# A nanobody on a helical face: lecture notes on one interface

The surface to be covered is mostly helical, with a short loop at one edge. Nonpolar side chains form its middle, and charged ones of both signs lie among and around them. It belongs to a DUF721 domain-containing protein from Capnocytophaga; the sequence shown may be one domain of it. The binder is a nanobody, numbered sequentially along its chain, which reaches the target through its three variable loops.

Structures and outcomes alike were computed from modelled interfaces, not measured in the laboratory.

Target: MSSYNLRYNSETPLKDVILAIFKRYNLNYGIDKVRVKEAWVEVMGKTIVRYTVNVRLQGSRLYVTLNNASLREDLNYGKSKLVNMLNEHLQKEVVKDIIFL

Starting nanobody: QVQLQESGGGLVQAGGSLRLSCAASGGTSSIRIMAWFRQAPGKAREFAAGIGWIAIPTDYEDSVKGRFTISRDNAKNTMYLQMNSLKPEDTAVYYCAAKVSGPLDPRLKESDVAYWGKGTQVTVSS

On the target, Met44, Ile48, Leu82 and Met85 offer nonpolar surface, Lys46 and Lys81 carry positive charge, and Glu42, Asp74 and Glu88 carry negative charge. In the starting model, the binder's Arg32 paired with Glu88, Trp53 and Ile54 lay over the helices, and Leu104 and Asp105 met the stretch from Val43 to Ile48.

Each round edited the best design so far. A variant replaced it only if predicted to be better. Try guessing each outcome once the edits are named.

## Round 1: glutamate in place of Trp53, leucine in place of Ile56, isoleucine in place of Leu104

Trp53, in the second loop, packed against the target's Gly78, Lys81, Leu82 and Met85. Its neighbor Ile56 had no steady contact. In the third loop, Leu104 packed on Met44, Ile48 and Met85, and its backbone hydrogen-bonded to that of Val43.

Computed binding went down, so the starting design stayed. The model gave no reliable placement for the new side chains. One likely factor is that charged glutamate could not replace tryptophan's broad nonpolar surface.

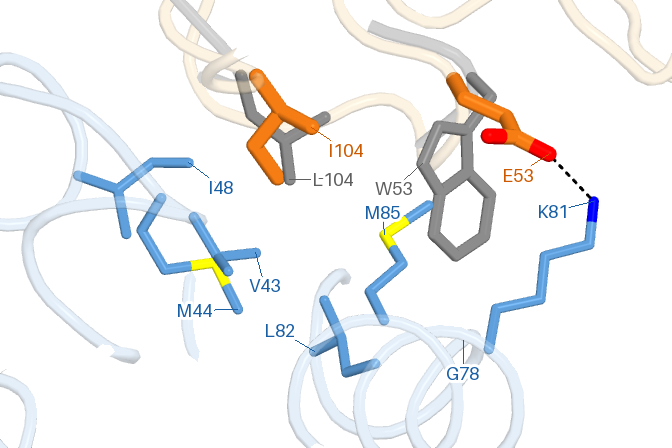
Isoleucine in place of Leu104 and glutamate in place of Trp53, near the target's Val43, Met44, Ile48, Gly78, Lys81, Leu82 and Met85; old side chains are gray, new ones orange and the target's residues blue. The close-ups each come from a single predicted structure, whose polar contacts are dashed; some don't hold up in repeat predictions, and the text doesn't count them.

## Round 2: alanine in place of Leu104, leucine in place of Pro106

Leu104 still had the contacts just described. Pro106 only grazed the target's Thr47.

By the model, this pair was much less likely to bind, and it was dropped. No trustworthy new contacts could be read. Alanine's small side chain probably left too little nonpolar surface for Met44, Ile48 and Met85, though the edit at 106 may have contributed.

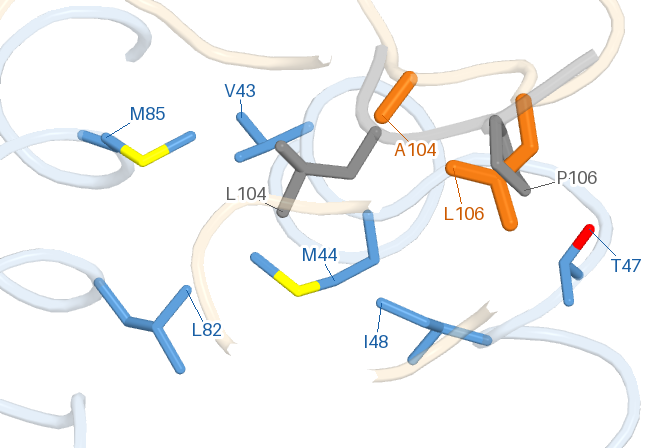
Alanine in place of Leu104 and leucine in place of Pro106, laid onto the earlier design's pose, near the target's Val43, Met44, Thr47, Ile48, Leu82 and Met85.

## Round 3: serine in place of Ile56, tyrosine in place of Leu104, glutamate in place of Asp105

Ile56 had no steady partner, and Leu104 was unchanged from the start. Asp105 packed on Gly45 and Lys46, while its side chain hydrogen-bonded to Thr47 and to the backbone of Lys46 and Thr47.

The trio was predicted to be beneficial and became the best design so far. Tyr104 kept all of leucine's contacts, Glu105 kept the hydrogen bonds, and Ser56 lightly touched Asp74. The binder's unedited Ala55 now packed on Leu75. Tyrosine's larger aromatic surface may have helped, but the three edits cannot be separated.

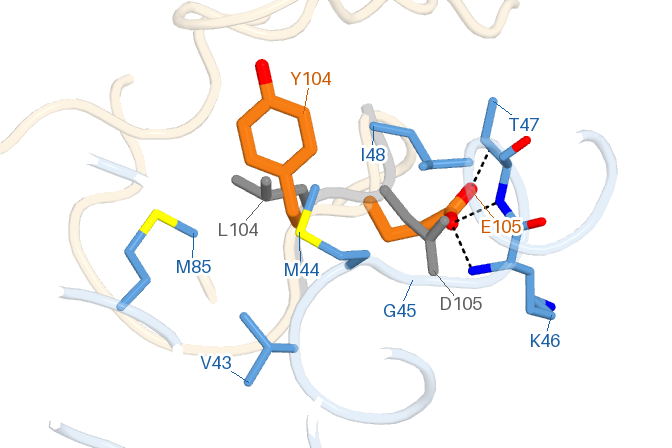
Tyrosine in place of Leu104 and glutamate in place of Asp105, near the target's Val43, Met44, Gly45, Lys46, Thr47, Ile48 and Met85.

## Round 4: asparagine in place of Ser29, lysine in place of Pro57

Ser29, in the first loop, made a hydrogen bond to Lys81 through its backbone. Pro57, in the second, packed on Thr47 and Ile48.

Computed binding fell sharply, and neither edit was kept. The model was unsure where the new residues sat. A long, charged lysine plausibly suited the nonpolar side chain of Ile48 less well than compact proline did.

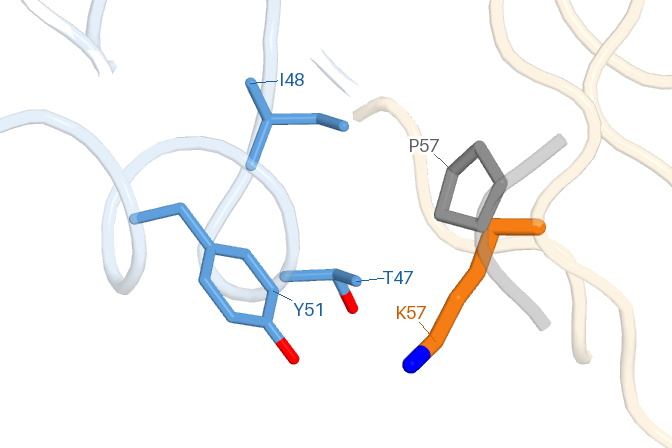
Lysine in place of Pro57, near the target's Thr47, Ile48 and Tyr51.

## Round 5: asparagine in place of Ser29, isoleucine in place of Pro103

The asparagine edit returned with a new partner. Pro103, in the third loop, made only light contact with Glu42 and Val43.

This time computed binding went up, and both edits were carried forward. Asn29 preserved the backbone hydrogen bond to Lys81, and Ile103 packed on Glu42 and Gly45. The added packing may explain the gain. Asparagine's success here also shifts suspicion for round 4 toward Lys57, without proving it.

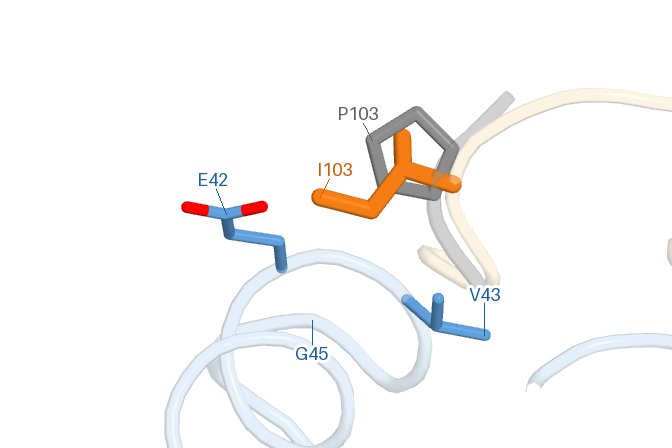
Isoleucine in place of Pro103, near the target's Glu42, Val43 and Gly45.

## Round 6: phenylalanine in place of Tyr104, lysine in place of Glu105

Tyr104 packed on Met44, Ile48 and Met85, with its backbone bonded to Val43. Glu105 packed on Lys46 and held its hydrogen bonds to Thr47 and the nearby backbone.

The pair was predicted to be strongly deleterious, and the best design so far stood. The new contacts were not resolved with confidence. Lysine at 105 would put positive charge near the target's Lys46, a likely source of repulsion.

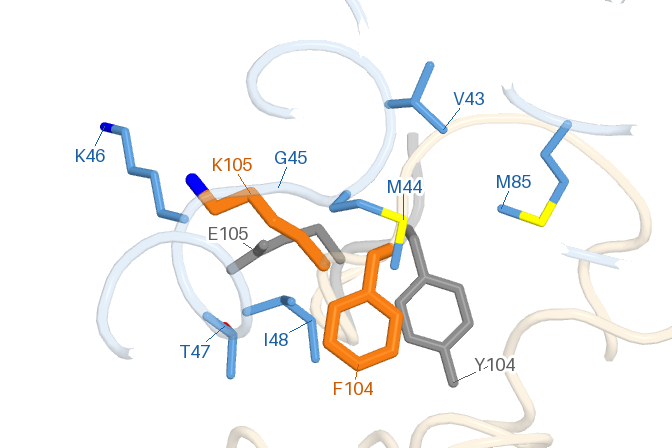
Phenylalanine in place of Tyr104 and lysine in place of Glu105, laid onto the earlier design's pose, near the target's Val43, Met44, Gly45, Lys46, Thr47, Ile48 and Met85.

## Round 7: glutamine in place of Arg32, glutamine in place of Ser56

Arg32, in the first loop, packed on Met85 and formed a salt bridge with Glu88. Ser56 touched Asp74 only lightly.

By the model, the variant was far less likely to bind, and it was set aside. Gln32 still packed on Met85, but the salt bridge was gone, as expected for an uncharged side chain. Gln56 gained nothing over serine. Elsewhere, Pro57 lost Ile48, and Ile103 lost Glu42 and Gly45.

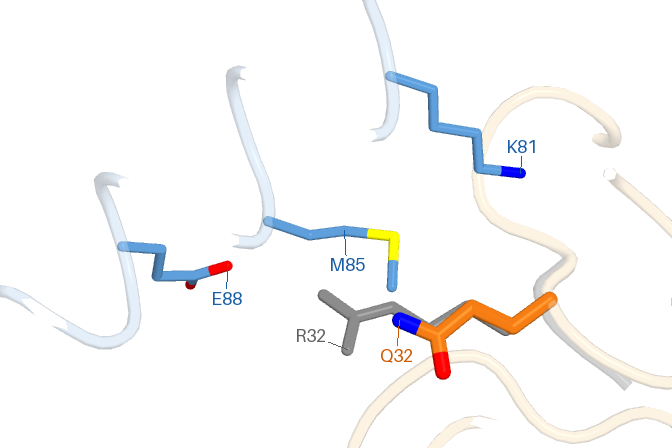
Glutamine in place of Arg32, near the target's Lys81, Met85 and Glu88.

## Round 8: glycine in place of Ala55, proline in place of Ile103

Ala55 packed on Leu75, and Ile103 on Glu42 and Gly45. The second edit restored the starting residue.

Computed binding rose by a large margin, and the pair was kept. Yet both edited positions lost packing: Gly55 had no steady contact, and Pro103 only brushed Glu42, Val43 and Gly45. Around them, Trp53 gained packing on Lys81, Ile54 on Leu75 and Ser56 on Asp74. Perhaps the smaller glycine let its neighbors settle closer, but the share of each edit is unknown.

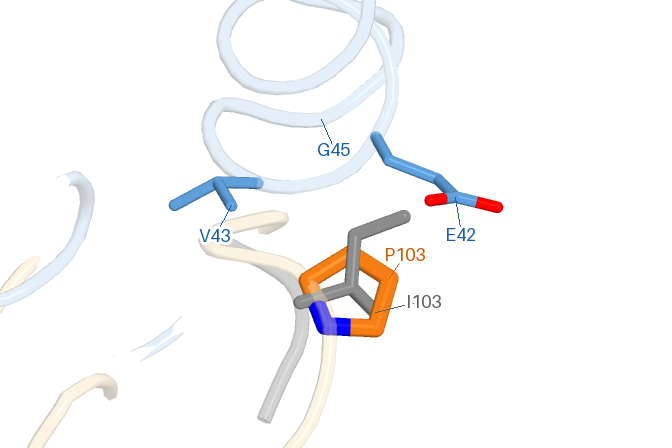
Proline in place of Ile103, near the target's Glu42, Val43 and Gly45.

## Round 9: aspartate in place of Asn29, phenylalanine in place of Tyr104, alanine in place of Glu105

Asn29 offered its backbone to Lys81, Tyr104 covered the nonpolar patch, and Glu105 bonded around Lys46 and Thr47.

The computed result was a steep loss, so nothing was carried forward. No dependable contacts emerged for the three replacements. Alanine cannot make the side-chain hydrogen bonds that glutamate made, which is a probable part of the cost.

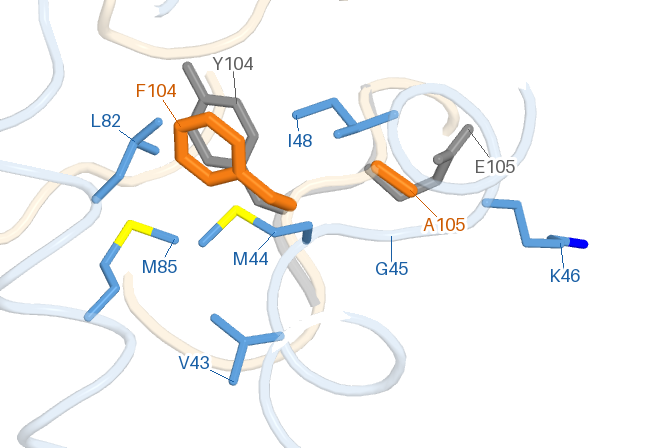
Phenylalanine in place of Tyr104 and alanine in place of Glu105, laid onto the earlier design's pose, near the target's Val43, Met44, Gly45, Lys46, Ile48, Leu82 and Met85.

## Round 10: alanine in place of Asn29, isoleucine in place of Tyr104

Both residues had the same contacts as in the previous round.

This variant too was predicted to be much worse, and it was discarded. Surprisingly, Ala29 and Ile104 kept every listed contact of the residues they replaced, while Ile54 exchanged Lys81 for Asp74. The contacts do not account for so large a drop. Isoleucine's lack of an aromatic ring is one possible reason.

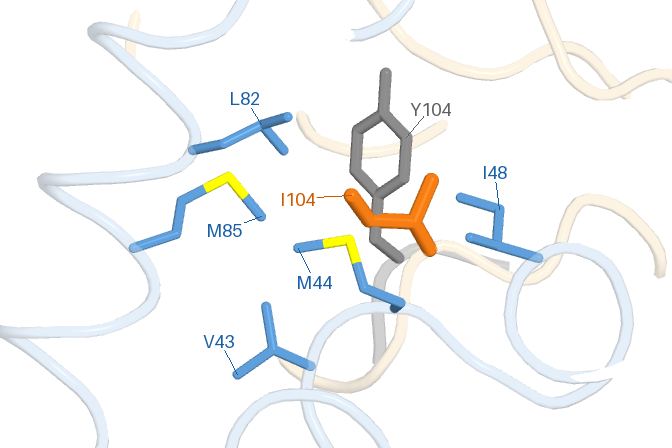
Isoleucine in place of Tyr104, near the target's Val43, Met44, Ile48, Leu82 and Met85.

## Round 11: glycine in place of Asn29, aspartate in place of Pro57, serine in place of Pro103

Asn29 made its backbone bond to Lys81, Pro57 packed on Thr47 and Ile48, and Pro103 lightly touched Glu42, Val43 and Gly45.

Computed binding dropped heavily, leaving the best design so far in place. The model could not place the new residues securely. Charged aspartate was probably a poor substitute for proline beside Ile48, but three edits came together.

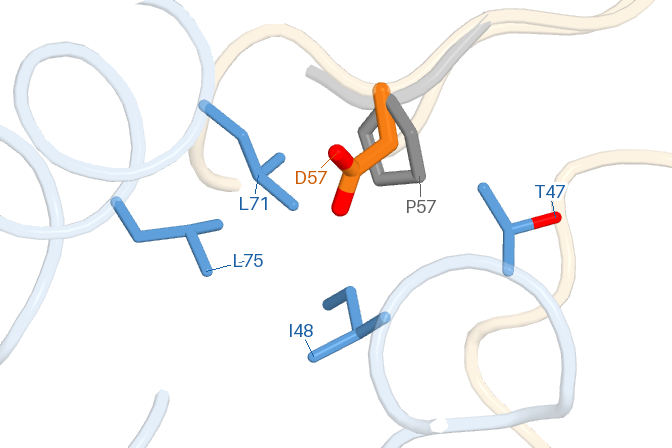
Aspartate in place of Pro57, laid onto the earlier design's pose, near the target's Thr47, Ile48, Leu71 and Leu75.

## Round 12: proline in place of Ser30, glutamine in place of Glu105

Ser30, in the first loop, merely grazed Lys81. Glu105 kept its hydrogen bonds and its packing on Lys46.

The pair was predicted to be strongly deleterious and was rejected, although every listed contact survived. Contacts alone therefore do not explain the result. Glutamine lacks glutamate's negative charge, which may matter beside Lys46; proline in the first loop could also be to blame.

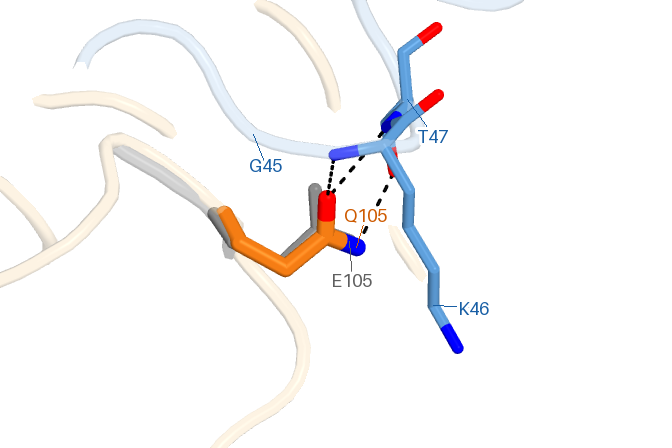
Glutamine in place of Glu105, near the target's Gly45, Lys46 and Thr47.

## Round 13: glutamate in place of Ser56, arginine in place of Ser101

Ser56 now hydrogen-bonded to Asp74 and packed on it. Ser101, in the third loop, had no steady contact.

By the model, binding became far less likely, and the edits went no further. Glu56 bonded to Ser70 and packed on Leu71 and Asp74, but it also brought negative charge close to Asp74, so repulsion is a plausible cost. Arg101 barely reached Glu88, and Ile54 lost Gly78.

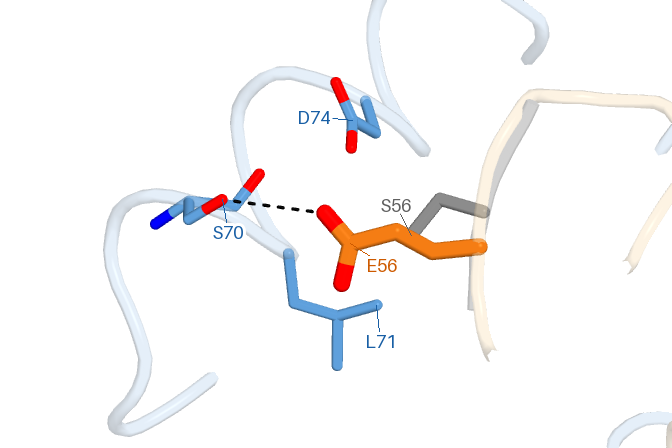
Glutamate in place of Ser56, near the target's Ser70, Leu71 and Asp74.

## Round 14: glutamine in place of Ser56, serine in place of Glu105

Ser56 was bonded to Asp74, and Glu105 to Thr47 and the adjoining backbone.

Computed binding again fell far, and the best design so far was retained. Neither new side chain had a reliable modelled position. Serine is shorter than glutamate and uncharged, so it probably served the Lys46 and Thr47 region less well.

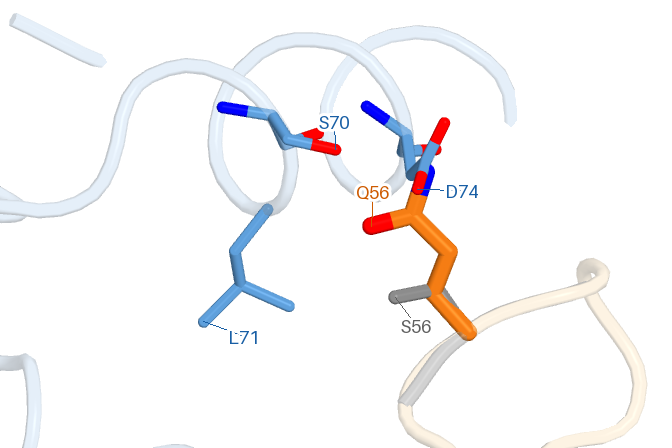
Glutamine in place of Ser56, laid onto the earlier design's pose, near the target's Ser70, Leu71 and Asp74.

## Round 15: arginine in place of Ser56, methionine in place of Tyr104

Ser56 had its bond to Asp74, and Tyr104 its packing on Met44, Ile48 and Met85.

The variant was predicted to be deleterious, and it was not adopted. Arg56 formed a salt bridge with Asp74, bonded to Ser70 and packed on Leu71. Trp53 gained Gly78, Leu82 and Met85, while Ile54 lost Gly78 and Lys81. Met104 kept its backbone bond but lost Ile48. Losing tyrosine's aromatic surface may have outweighed the new contacts.

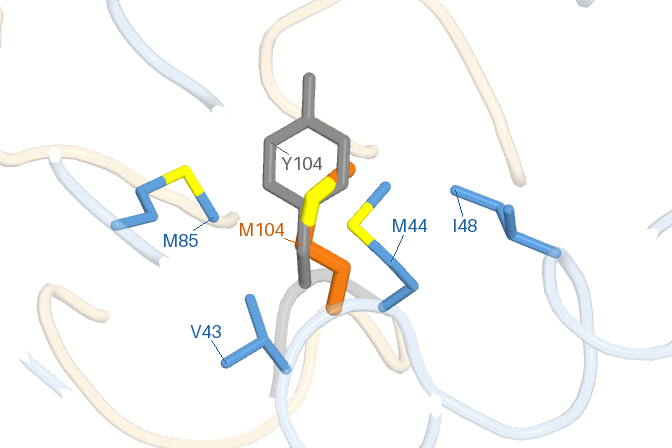
Methionine in place of Tyr104, near the target's Val43, Met44, Ile48 and Met85.

## Round 16: aspartate in place of Ser30, glycine in place of Glu105

Ser30 still only skimmed Lys81, and Glu105 held the same bonds as before.

Computed binding went down steeply, and the edits were refused. The replacements had no well-defined contacts in the model. Glycine has no side chain with which to replace glutamate's hydrogen bonds, a likely reason for some of the loss.

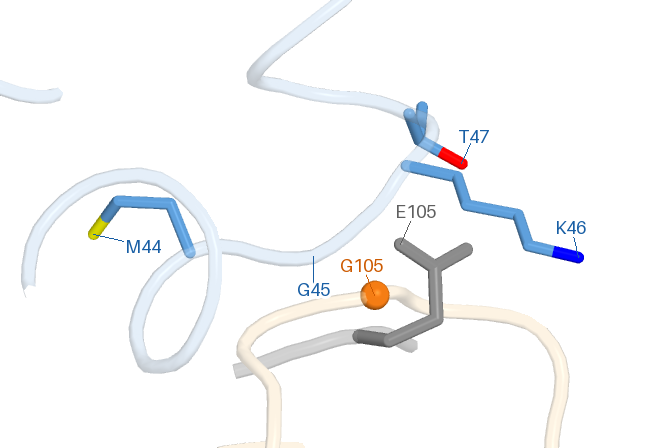
Glycine in place of Glu105, near the target's Met44, Gly45, Lys46 and Thr47.

## The overall best design

The best design overall was the one from round 8, predicted to be far better than the start. It differs by Asn29, Gly55, Ser56, Tyr104 and Glu105; position 103 is proline again.

Final nanobody: QVQLQESGGGLVQAGGSLRLSCAASGGTNSIRIMAWFRQAPGKAREFAAGIGWIGSPTDYEDSVKGRFTISRDNAKNTMYLQMNSLKPEDTAVYYCAAKVSGPYEPRLKESDVAYWGKGTQVTVSS

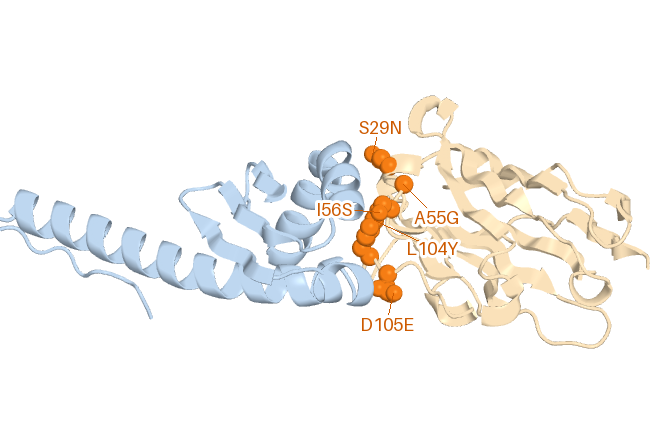
The whole final complex, with the target pale blue, the binder pale orange and the side chains that differ from the start shown as orange spheres.

## What this target wants from a binder

The predictions favor a large aromatic side chain at 104, over the target's Met44, Ile48 and Met85. Tyrosine appeared in every improved design; alanine, isoleucine, phenylalanine and methionine appeared only in losing ones, always with other edits.

At 105, they favor an acid that bonds around Lys46 and Thr47. Glutamate was in the best design, while lysine, alanine, glutamine, serine and glycine all came with losses. Keeping the negative charge looks prudent.

Arg32 suits Glu88, and compact Pro57 suits Thr47 and Ile48; avoid giving up the first's charge or adding charge at the second. Small, polar Ser56 suits Asp74. Larger glutamine, glutamate and arginine fared worse there, even when arginine gained a salt bridge.

Ile54 supplies nonpolar packing across Leu75, Gly78, Lys81 and Leu82, with Trp53 beside it on Lys81. Asn29 and Ile31 meet Lys81 through their backbones, so the benefit of asparagine's side chain remains unclear. Gly55 and Pro103 worked well together, though neither was tested alone in that setting.

The broader lesson is to match charge and size to each part of the surface, and not to judge a design by its contacts alone: some variants kept nearly all of them and were still predicted to bind far less well.